The target is a cupin from Spongiibacteraceae.

Target sequence: MQRPPAKTIGERYLTRWHVIPKNRLFNLYLHHVQADDPDTHLHDHPWLFNLSVVLRGKIDETMPEGHRLLREGSVTARMSRAPHRLALQSPDSLTLFVTGPKIRHWGFYTESGWVDSREYLAADGNGRSVSQSYSADR

Starting binder sequence: QSEEERKKKIKRILRPVISFLKDLAARIEKRSEHSDDDDKEEDKRLIEQAKFIIEIFEELIAQL

Predicted starting complex, target first:
Amino acid sequence: MQRPPAKTIGERYLTRWHVIPKNRLFNLYLHHVQADDPDTHLHDHPWLFNLSVVLRGKIDETMPEGHRLLREGSVTARMSRAPHRLALQSPDSLTLFVTGPKIRHWGFYTESGWVDSREYLAADGNGRSVSQSYSADR
Amino acid sequence: QSEEERKKKIKRILRPVISFLKDLAARIEKRSEHSDDDDKEEDKRLIEQAKFIIEIFEELIAQL
Repeated sequence: MQRPPAKTIGERYLTRWHVIPKNRLFNLYLHHVQADDPDTHLHDHPWLFNLSVVLRGKIDETMPEGHRLLREGSVTARMSRAPHRLALQSPDSLTLFVTGPKIRHWGFYTESGWVDSREYLAADGNGRSVSQSYSADR
Repeated sequence: QSEEERKKKIKRILRPVISFLKDLAARIEKRSEHSDDDDKEEDKRLIEQAKFIIEIFEELIAQL
């Protein structure tokens, strides 16, 4: 089987395939997650909503209220401004990721308040430089 | 939720997606018979992507 091109976000972190052809109303992605979210702060999302289905593996989701374990068959949905951070509880994970249309720029919840991802990732919230490949919407 | 219920949920989600992708690939193959060379290359790319995703999902279902 010939492997199609994929969008790679970061380095050994997140690989994305478009399950359906690209469009502006809804997205359906297959994600291969190979590392924890690299950022220490919780982030939100640019889409009106997003929904995740864990197909393989386990993920710890941190939210302001606490954290929960997502495992095979877990279905979670979030509105744009719901903050979270994901960390692998398995060597990797496969997820199905559904989004609505983009309605805003996403960002990170820092000690100084919300910071647009473009600013945060340019400065790396923690003072580290990051490659442009980490700036993709996630 | 039991492991069996979670497995059934994954299958219930993936099977319609697989069916949709098979139909999409078939429709593109048929349309491509009348496409010019540039459009044929894009058609091939879309078909290959659909087949790749179908194979992954079918393998996941088989392992459940």

All structures and binding effects described here are inferred by computation, not observed.

## Step 1

Problem: How does the binder fare with E48Y and F52I, both in its second helix?

Solution: The calculation strongly disfavors the pair and yields no reliable bound structure. Glu48 only grazes the target's Gln2, whereas Phe52 rests against its Arg3, Pro4 and Trp17. Losing that broad ring is a plausible cause, although the new tyrosine may contribute.

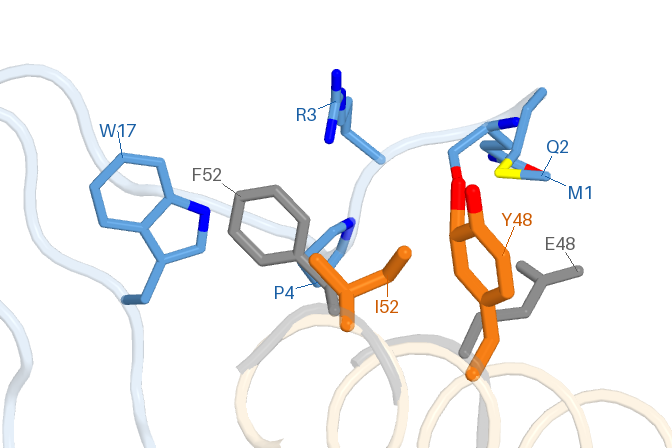
F52I and E48Y near the target's Gln2, Arg3, Pro4 and Trp17, with old side chains gray, new ones orange and target residues blue. Dashes in these pictures mark polar contacts in a single prediction; a bond that most other predictions lack is treated as absent in the text.

## Step 2

Problem: What follows from I13M in the first helix and I53V in the second?

Solution: This variant is strongly disfavored, and its placement is uncertain. In the starting design, Ile13 meets the target's Val53, and Ile53 meets its Trp17, Val19 and Leu30. Both replacements are nonpolar, so the difficulty may be shape: methionine is more flexible and valine shorter.

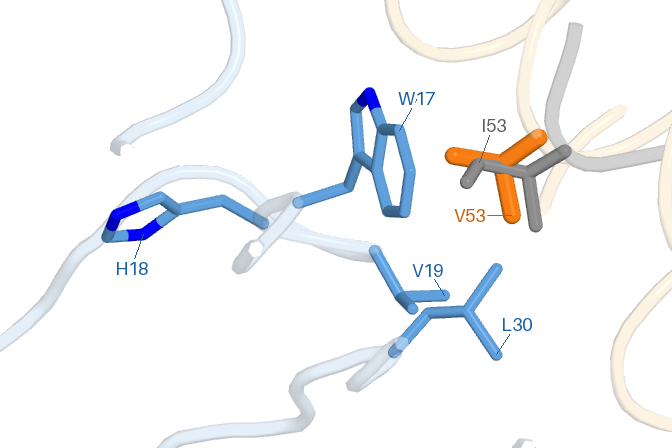
I53V beside the target's Trp17, Val19 and Leu30.

## Step 3

Problem: What is the effect of K9A and L24V in the first helix?

Solution: Together they are heavily disfavored. Lys9 donates a hydrogen bond to the backbone of the target's Gly73, and Leu24 lies against its Pro21. Shorter side chains could forfeit both contacts, but no dependable model emerges to confirm this. The starting design remains the parent sequence.

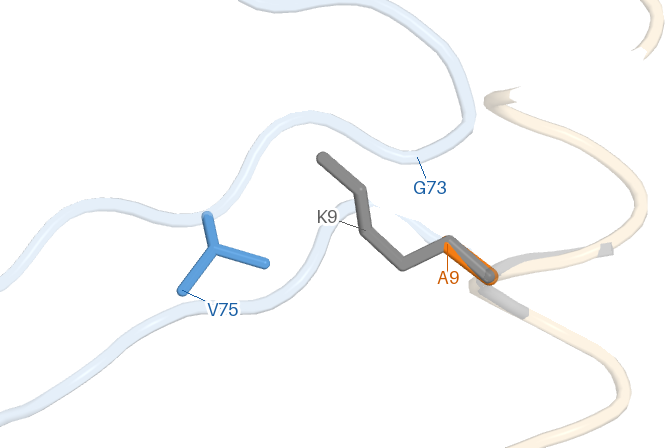
K9A near the target's Gly73 and Val75.

## Step 4

Problem: How do L21Q in the first helix and L60V in the second compare with the parent sequence?

Solution: The calculation favors them, and both enter the parent sequence. Gln21 replaces leucine's nonpolar contact with the target's Val19 by a hydrogen bond to that residue's backbone. Val60 only brushes the target's Leu55 and Leu94, which Leu60 pressed against.

Elsewhere, Phe57 gains the target's Leu55 and Arg6 its Gly73, while Leu24 leaves its Pro21. The hydrogen bond or the resettled packing may explain the gain; neither mutation is tested alone.

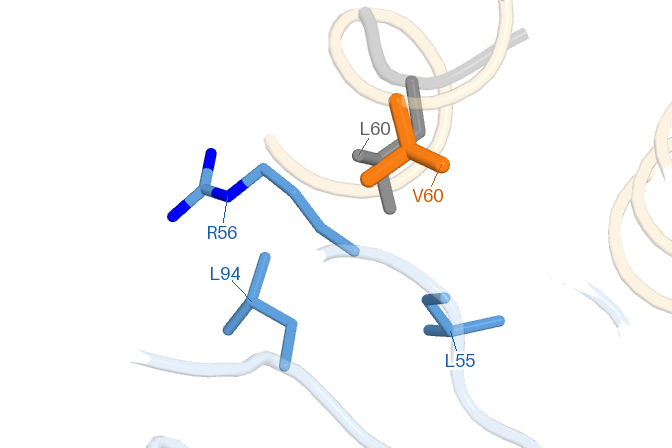
L60V beside the target's Leu55, Arg56 and Leu94.

## Step 5

Problem: What happens with R6H in the first helix and F52L in the second?

Solution: They are strongly disfavored. His6 keeps the hydrogen bond to the backbone of the target's Glu72 but loses arginine's packing against its Arg71 and Glu72. Leu52 holds the target's Trp17 but lets go of Arg3 and Pro4. These losses seem to outweigh both relief from the like charges of Arg6 and the target's Arg71 and small packing gains elsewhere.

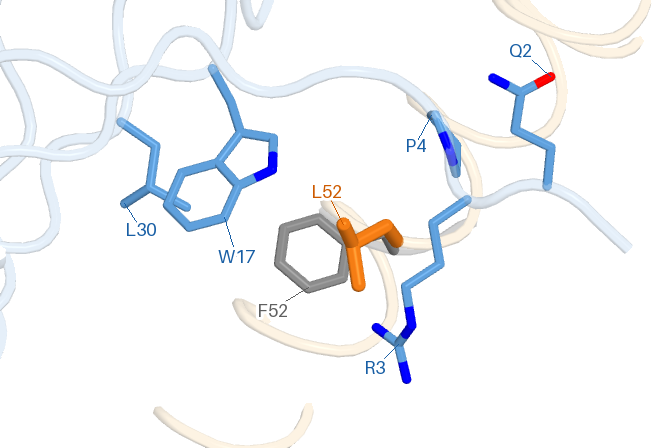
F52L near the target's Arg3, Pro4 and Trp17.

## Step 6

Problem: How does the second helix respond to Q49S and F52W?

Solution: The result is disfavored by the calculation. Trp52 keeps phenylalanine's partners and adds the target's Leu30. Ser49 contacts the target's Pro4 but loses glutamine's hydrogen bond to the His18 backbone. That missing bond may be the cost, though the bulkier ring could also fit less well.

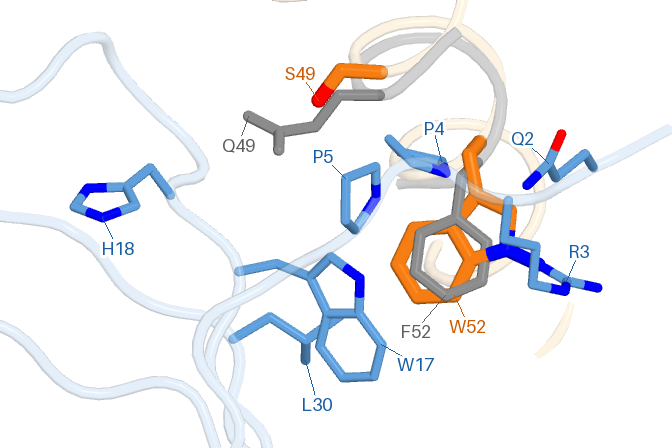
F52W and Q49S near the target's Pro4, Trp17, His18 and Leu30.

## Step 7

Problem: What comes of R6I in the first helix with I53R in the second?

Solution: The pair is strongly disfavored, with no trustworthy binding arrangement. Isoleucine's side chain cannot hydrogen-bond to the target's Glu72 backbone as Arg6 can. Arg53 puts a charge where isoleucine met the target's nonpolar Val19. Either change could be responsible.

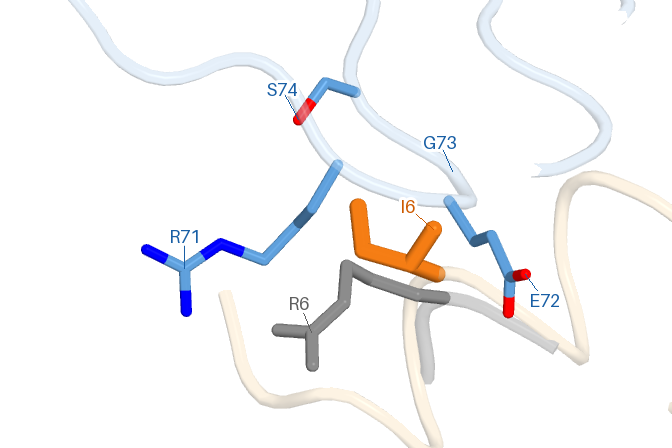
R6I, overlaid on the earlier design's pose, near the target's Arg71, Glu72 and Gly73.

## Step 8

Problem: How are K9L in the first helix and F52R in the second judged?

Solution: The calculation disfavors them. Leu9 gives up the hydrogen bond to the target's Gly73 and only skims it and Val75. Arg52 finds no lasting partner, abandoning the target's Arg3, Pro4 and Trp17. A flexible, positive side chain probably substitutes poorly for a ring beside the positive Arg3.

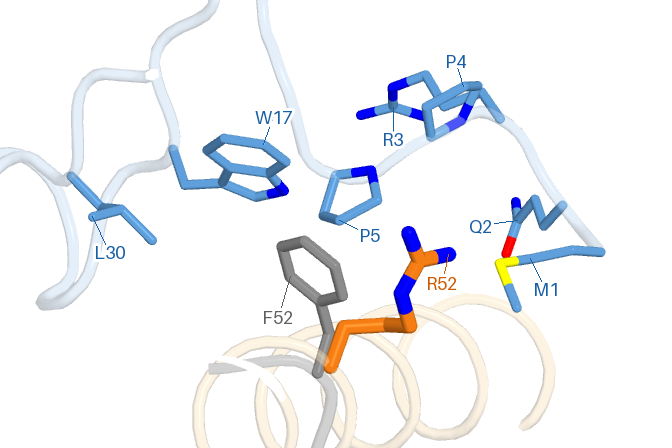
F52R near the target's Arg3, Pro4 and Trp17.

## Step 9

Problem: What do F20L in the first helix and F57Y in the second do?

Solution: They are heavily disfavored, leaving the binder's position unresolved. Phe20 normally contacts the target's Ile20, and Phe57 its Leu30 and Leu55. Tyrosine may bring a hydroxyl into oily surroundings with no hydrogen-bond partner, but the smaller side chain at 20 could matter too.

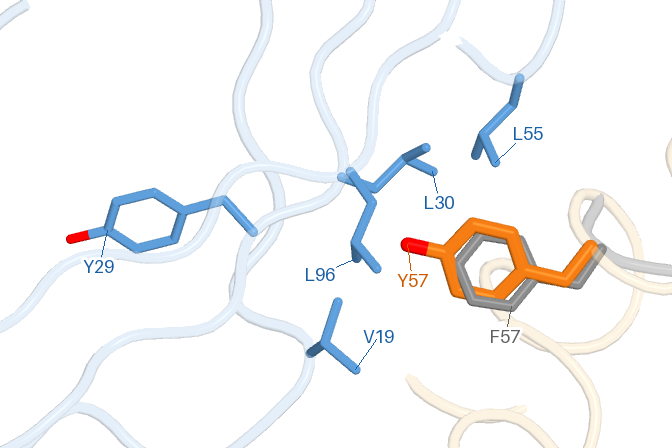
F57Y among the target's Val19, Leu30, Leu55 and Leu96.

## Step 10

Problem: Where do K9M and I13D, a turn apart in the first helix, leave the design?

Solution: It is strongly disfavored and has no convincing modelled complex. Methionine cannot make lysine's bond to the target's Gly73. Aspartate replaces the isoleucine facing the target's Val53, and stripping water from a charge against such a nonpolar surface is usually costly.

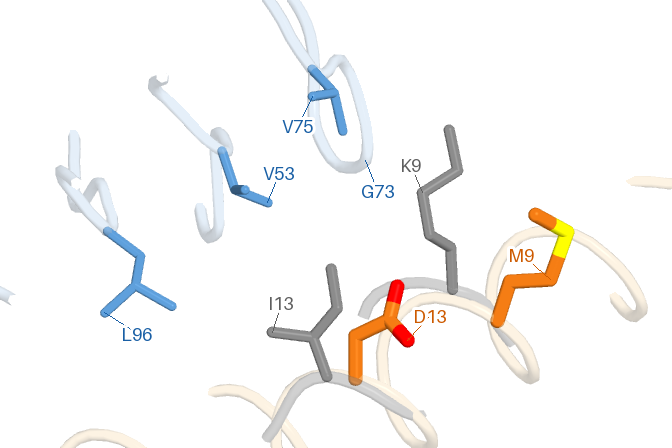
I13D and K9M, overlaid on the earlier design's pose, near the target's Val53 and Gly73.

## Step 11

Problem: What is the outcome of I13L and Q21M in the first helix?

Solution: The calculation strongly disfavors this variant and cannot place it reliably. Met21 cannot supply glutamine's hydrogen bond to the target's Val19 backbone. Leucine matches isoleucine in size but branches differently, which may spoil the fit against the target's Val53.

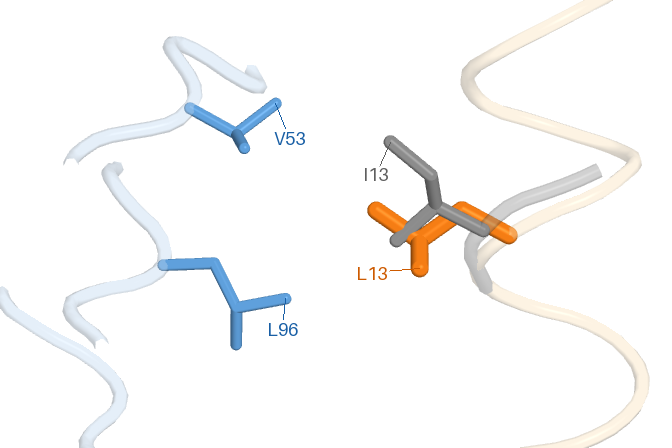
I13L beside the target's Val53 and Leu96.

## Step 12

Problem: How do I53L and Q63E in the second helix fare?

Solution: Both are carried forward, since the calculation favors the pair. Position 53 shifts from the target's Val19 to its Leu30, and Phe57 picks up the target's Val19 and Leu96. Whereas Gln63 hardly reached the target's Arg56, Glu63 forms a salt bridge with it, as does the binder's Glu59. Better nonpolar fit, charge pairing or both could account for the gain.

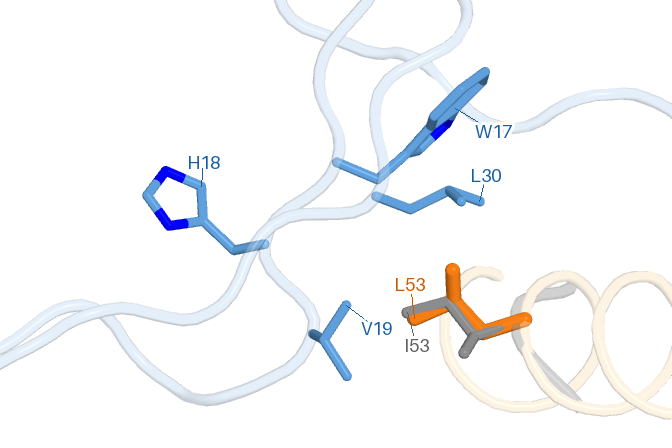
I53L near the target's Trp17, Val19 and Leu30.

## Step 13

Problem: What results from E55S and E63Q in the second helix?

Solution: The calculation is essentially indifferent, so the parent sequence stands. Ser55 retains little of glutamate's contact with the target's Met1, and the salt bridges from positions 59 and 63 to its Arg56 disappear. These contacts therefore look dispensable, hinting that Leu53 supplies much of the previous gain.

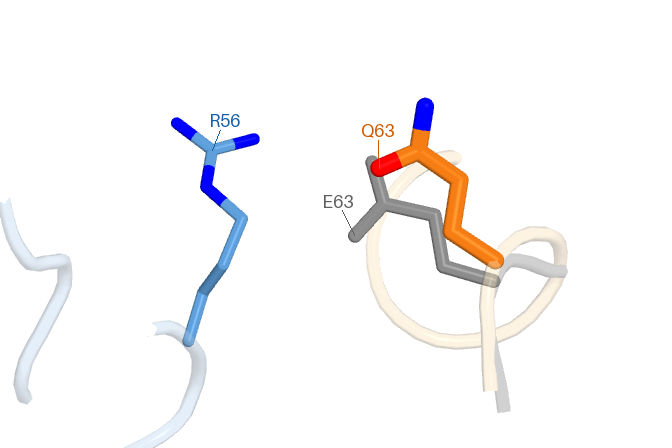
E63Q beside the target's Arg56.

## Step 14

Problem: What happens when R6P in the first helix accompanies E63Q in the second?

Solution: This combination is disfavored. Gln63 hydrogen-bonds to the target's Arg56, but both salt bridges go. Pro6 only grazes the target's Glu72 and Gly73, losing arginine's packing and hydrogen bond, and proline can also distort a helix. Because E63Q was tolerated in step 13, R6P is the likelier cause.

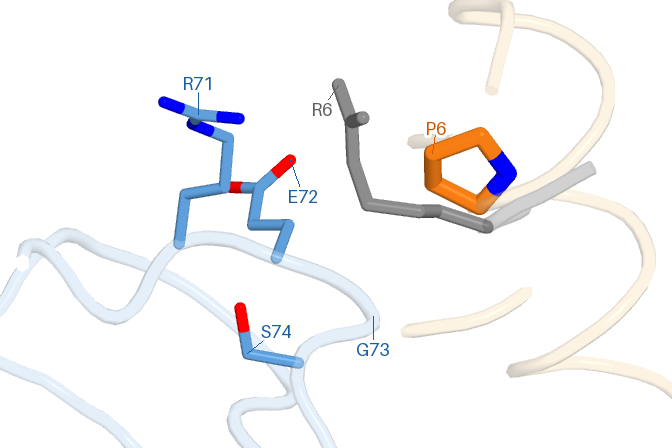
R6P near the target's Arg71, Glu72 and Gly73.

## Step 15

Problem: What is the effect of K9N in the first helix and D38K in the second?

Solution: They are neither favored nor disfavored, and are not retained. Position 38 makes no persistent target contact with either charge. Asn9 loses the hydrogen bond to the target's Gly73 at little apparent cost. This suggests that the partner mutations weigh more heavily in steps 3, 8 and 10.

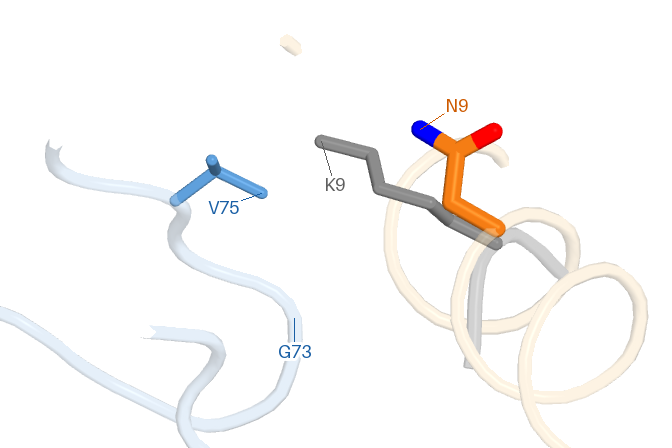
K9N near the target's Gly73 and Val75.

## Step 16

Problem: How does the design respond to L53E and E63M in the second helix?

Solution: The calculation strongly disfavors it. Glu53 leaves the target's Leu30 and lies against its Trp17 and Val19, while Met63 makes no stable contact and both bridges to the target's Arg56 vanish. Those bridges seemed expendable in step 13, so a charge in the nonpolar patch is the more probable culprit.

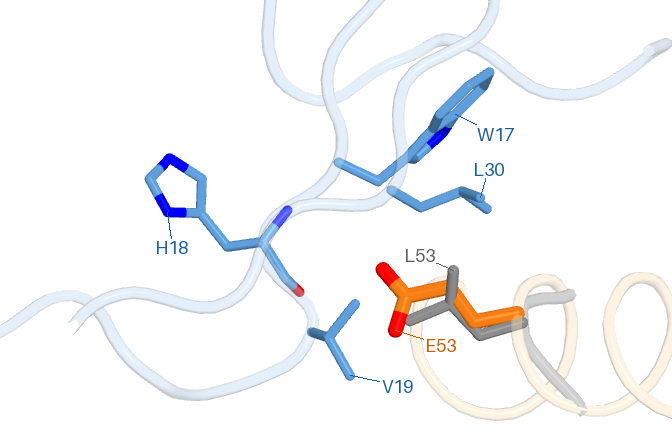
L53E near the target's Trp17, Val19 and Leu30.

## Step 17

Problem: What do V17L in the first helix and Q49H in the second bring?

Solution: The pair is favored and joins the parent sequence. Val17 scarcely reached the target's Val19, but the longer Leu17 nestles against its Val19, Leu28 and Leu96, apparently filling unused space. His49 preserves the hydrogen bond to the target's His18 backbone and trades contact with Pro4 for Trp17. Either may contribute, and together they outweigh Phe57 slipping off the target's Leu55.

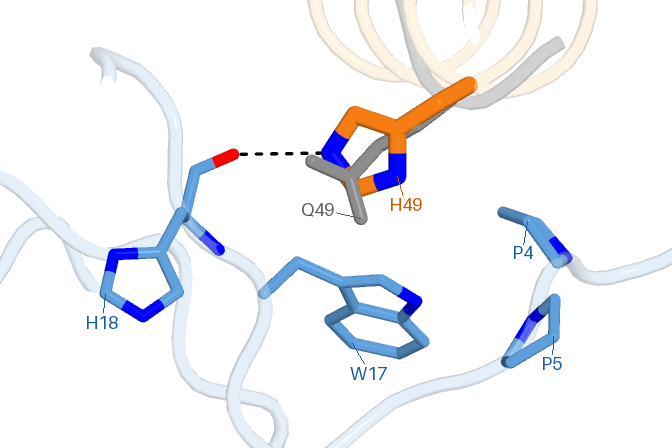
Q49H near the target's Pro4, Trp17 and His18.

## Step 18

Problem: What follows from L17V in the first helix and F57L in the second?

Solution: These mutations are disfavored by the calculation. Val17 loses the target's Leu28 and Leu96 and only brushes Val19. Leu57 gives up phenylalanine's contacts with the target's Val19 and Leu96, merely skimming Leu30 and Leu55. Ile56 gains the target's Leu30 and Leu94, while Glu59 loses its salt bridge. Two smaller side chains probably leave the patch underfilled.

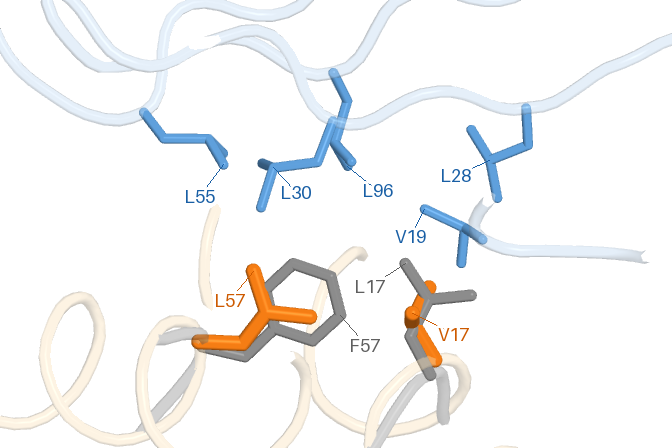
F57L and L17V near the target's Val19, Leu28, Leu30 and Leu96.

## What the target wants from a binder

The best design comes from step 17 and carries V17L, L21Q, Q49H, I53L, L60V and Q63E. The calculation strongly favors it over the start and models its interface with confidence.

Final binder sequence: QSEEERKKKIKRILRPLISFQKDLAARIEKRSEHSDDDDKEEDKRLIEHAKFLIEIFEEVIAEL

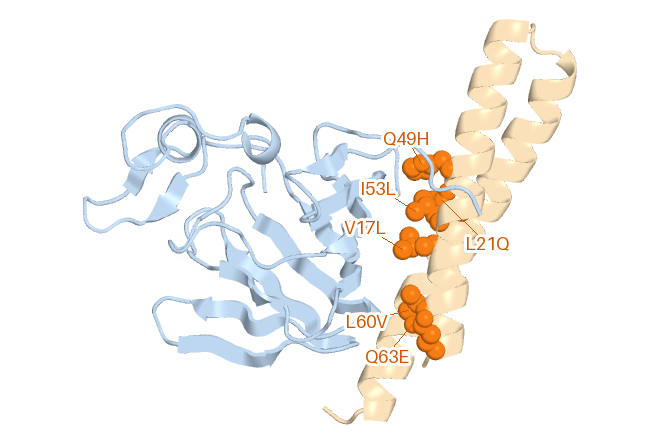
The final complex, with the target pale blue, the binder pale orange and side chains that differ from the start as orange spheres.

The predictions favor well-fitted nonpolar side chains against the target's strands. The binder's Leu17, Leu53 and Phe57 cover the target's Val19, Leu28, Leu30 and Leu96. Ile13 meets the target's Val53, while Ile10, Leu14 and Val60 meet its Leu55. Phenylalanine at 52 appears best suited to the target's Pro4 and Trp17.

Around this core, the predictions favor hydrogen bonds to the target's backbone: Arg6 to Glu72, Gln21 to Val19 and His49 to His18. The binder's Lys9 bond, Glu55 contact and salt bridges from Glu59 and Glu63 seem less important.

Because every step changes two residues, single-position lessons remain inferences. With that caution, the predictions argue against charges at 13, 52 and 53, proline at 6, and a smaller side chain or an added hydroxyl at 57. Even swaps among similar nonpolar residues call for care, since shape appears to matter alongside chemistry.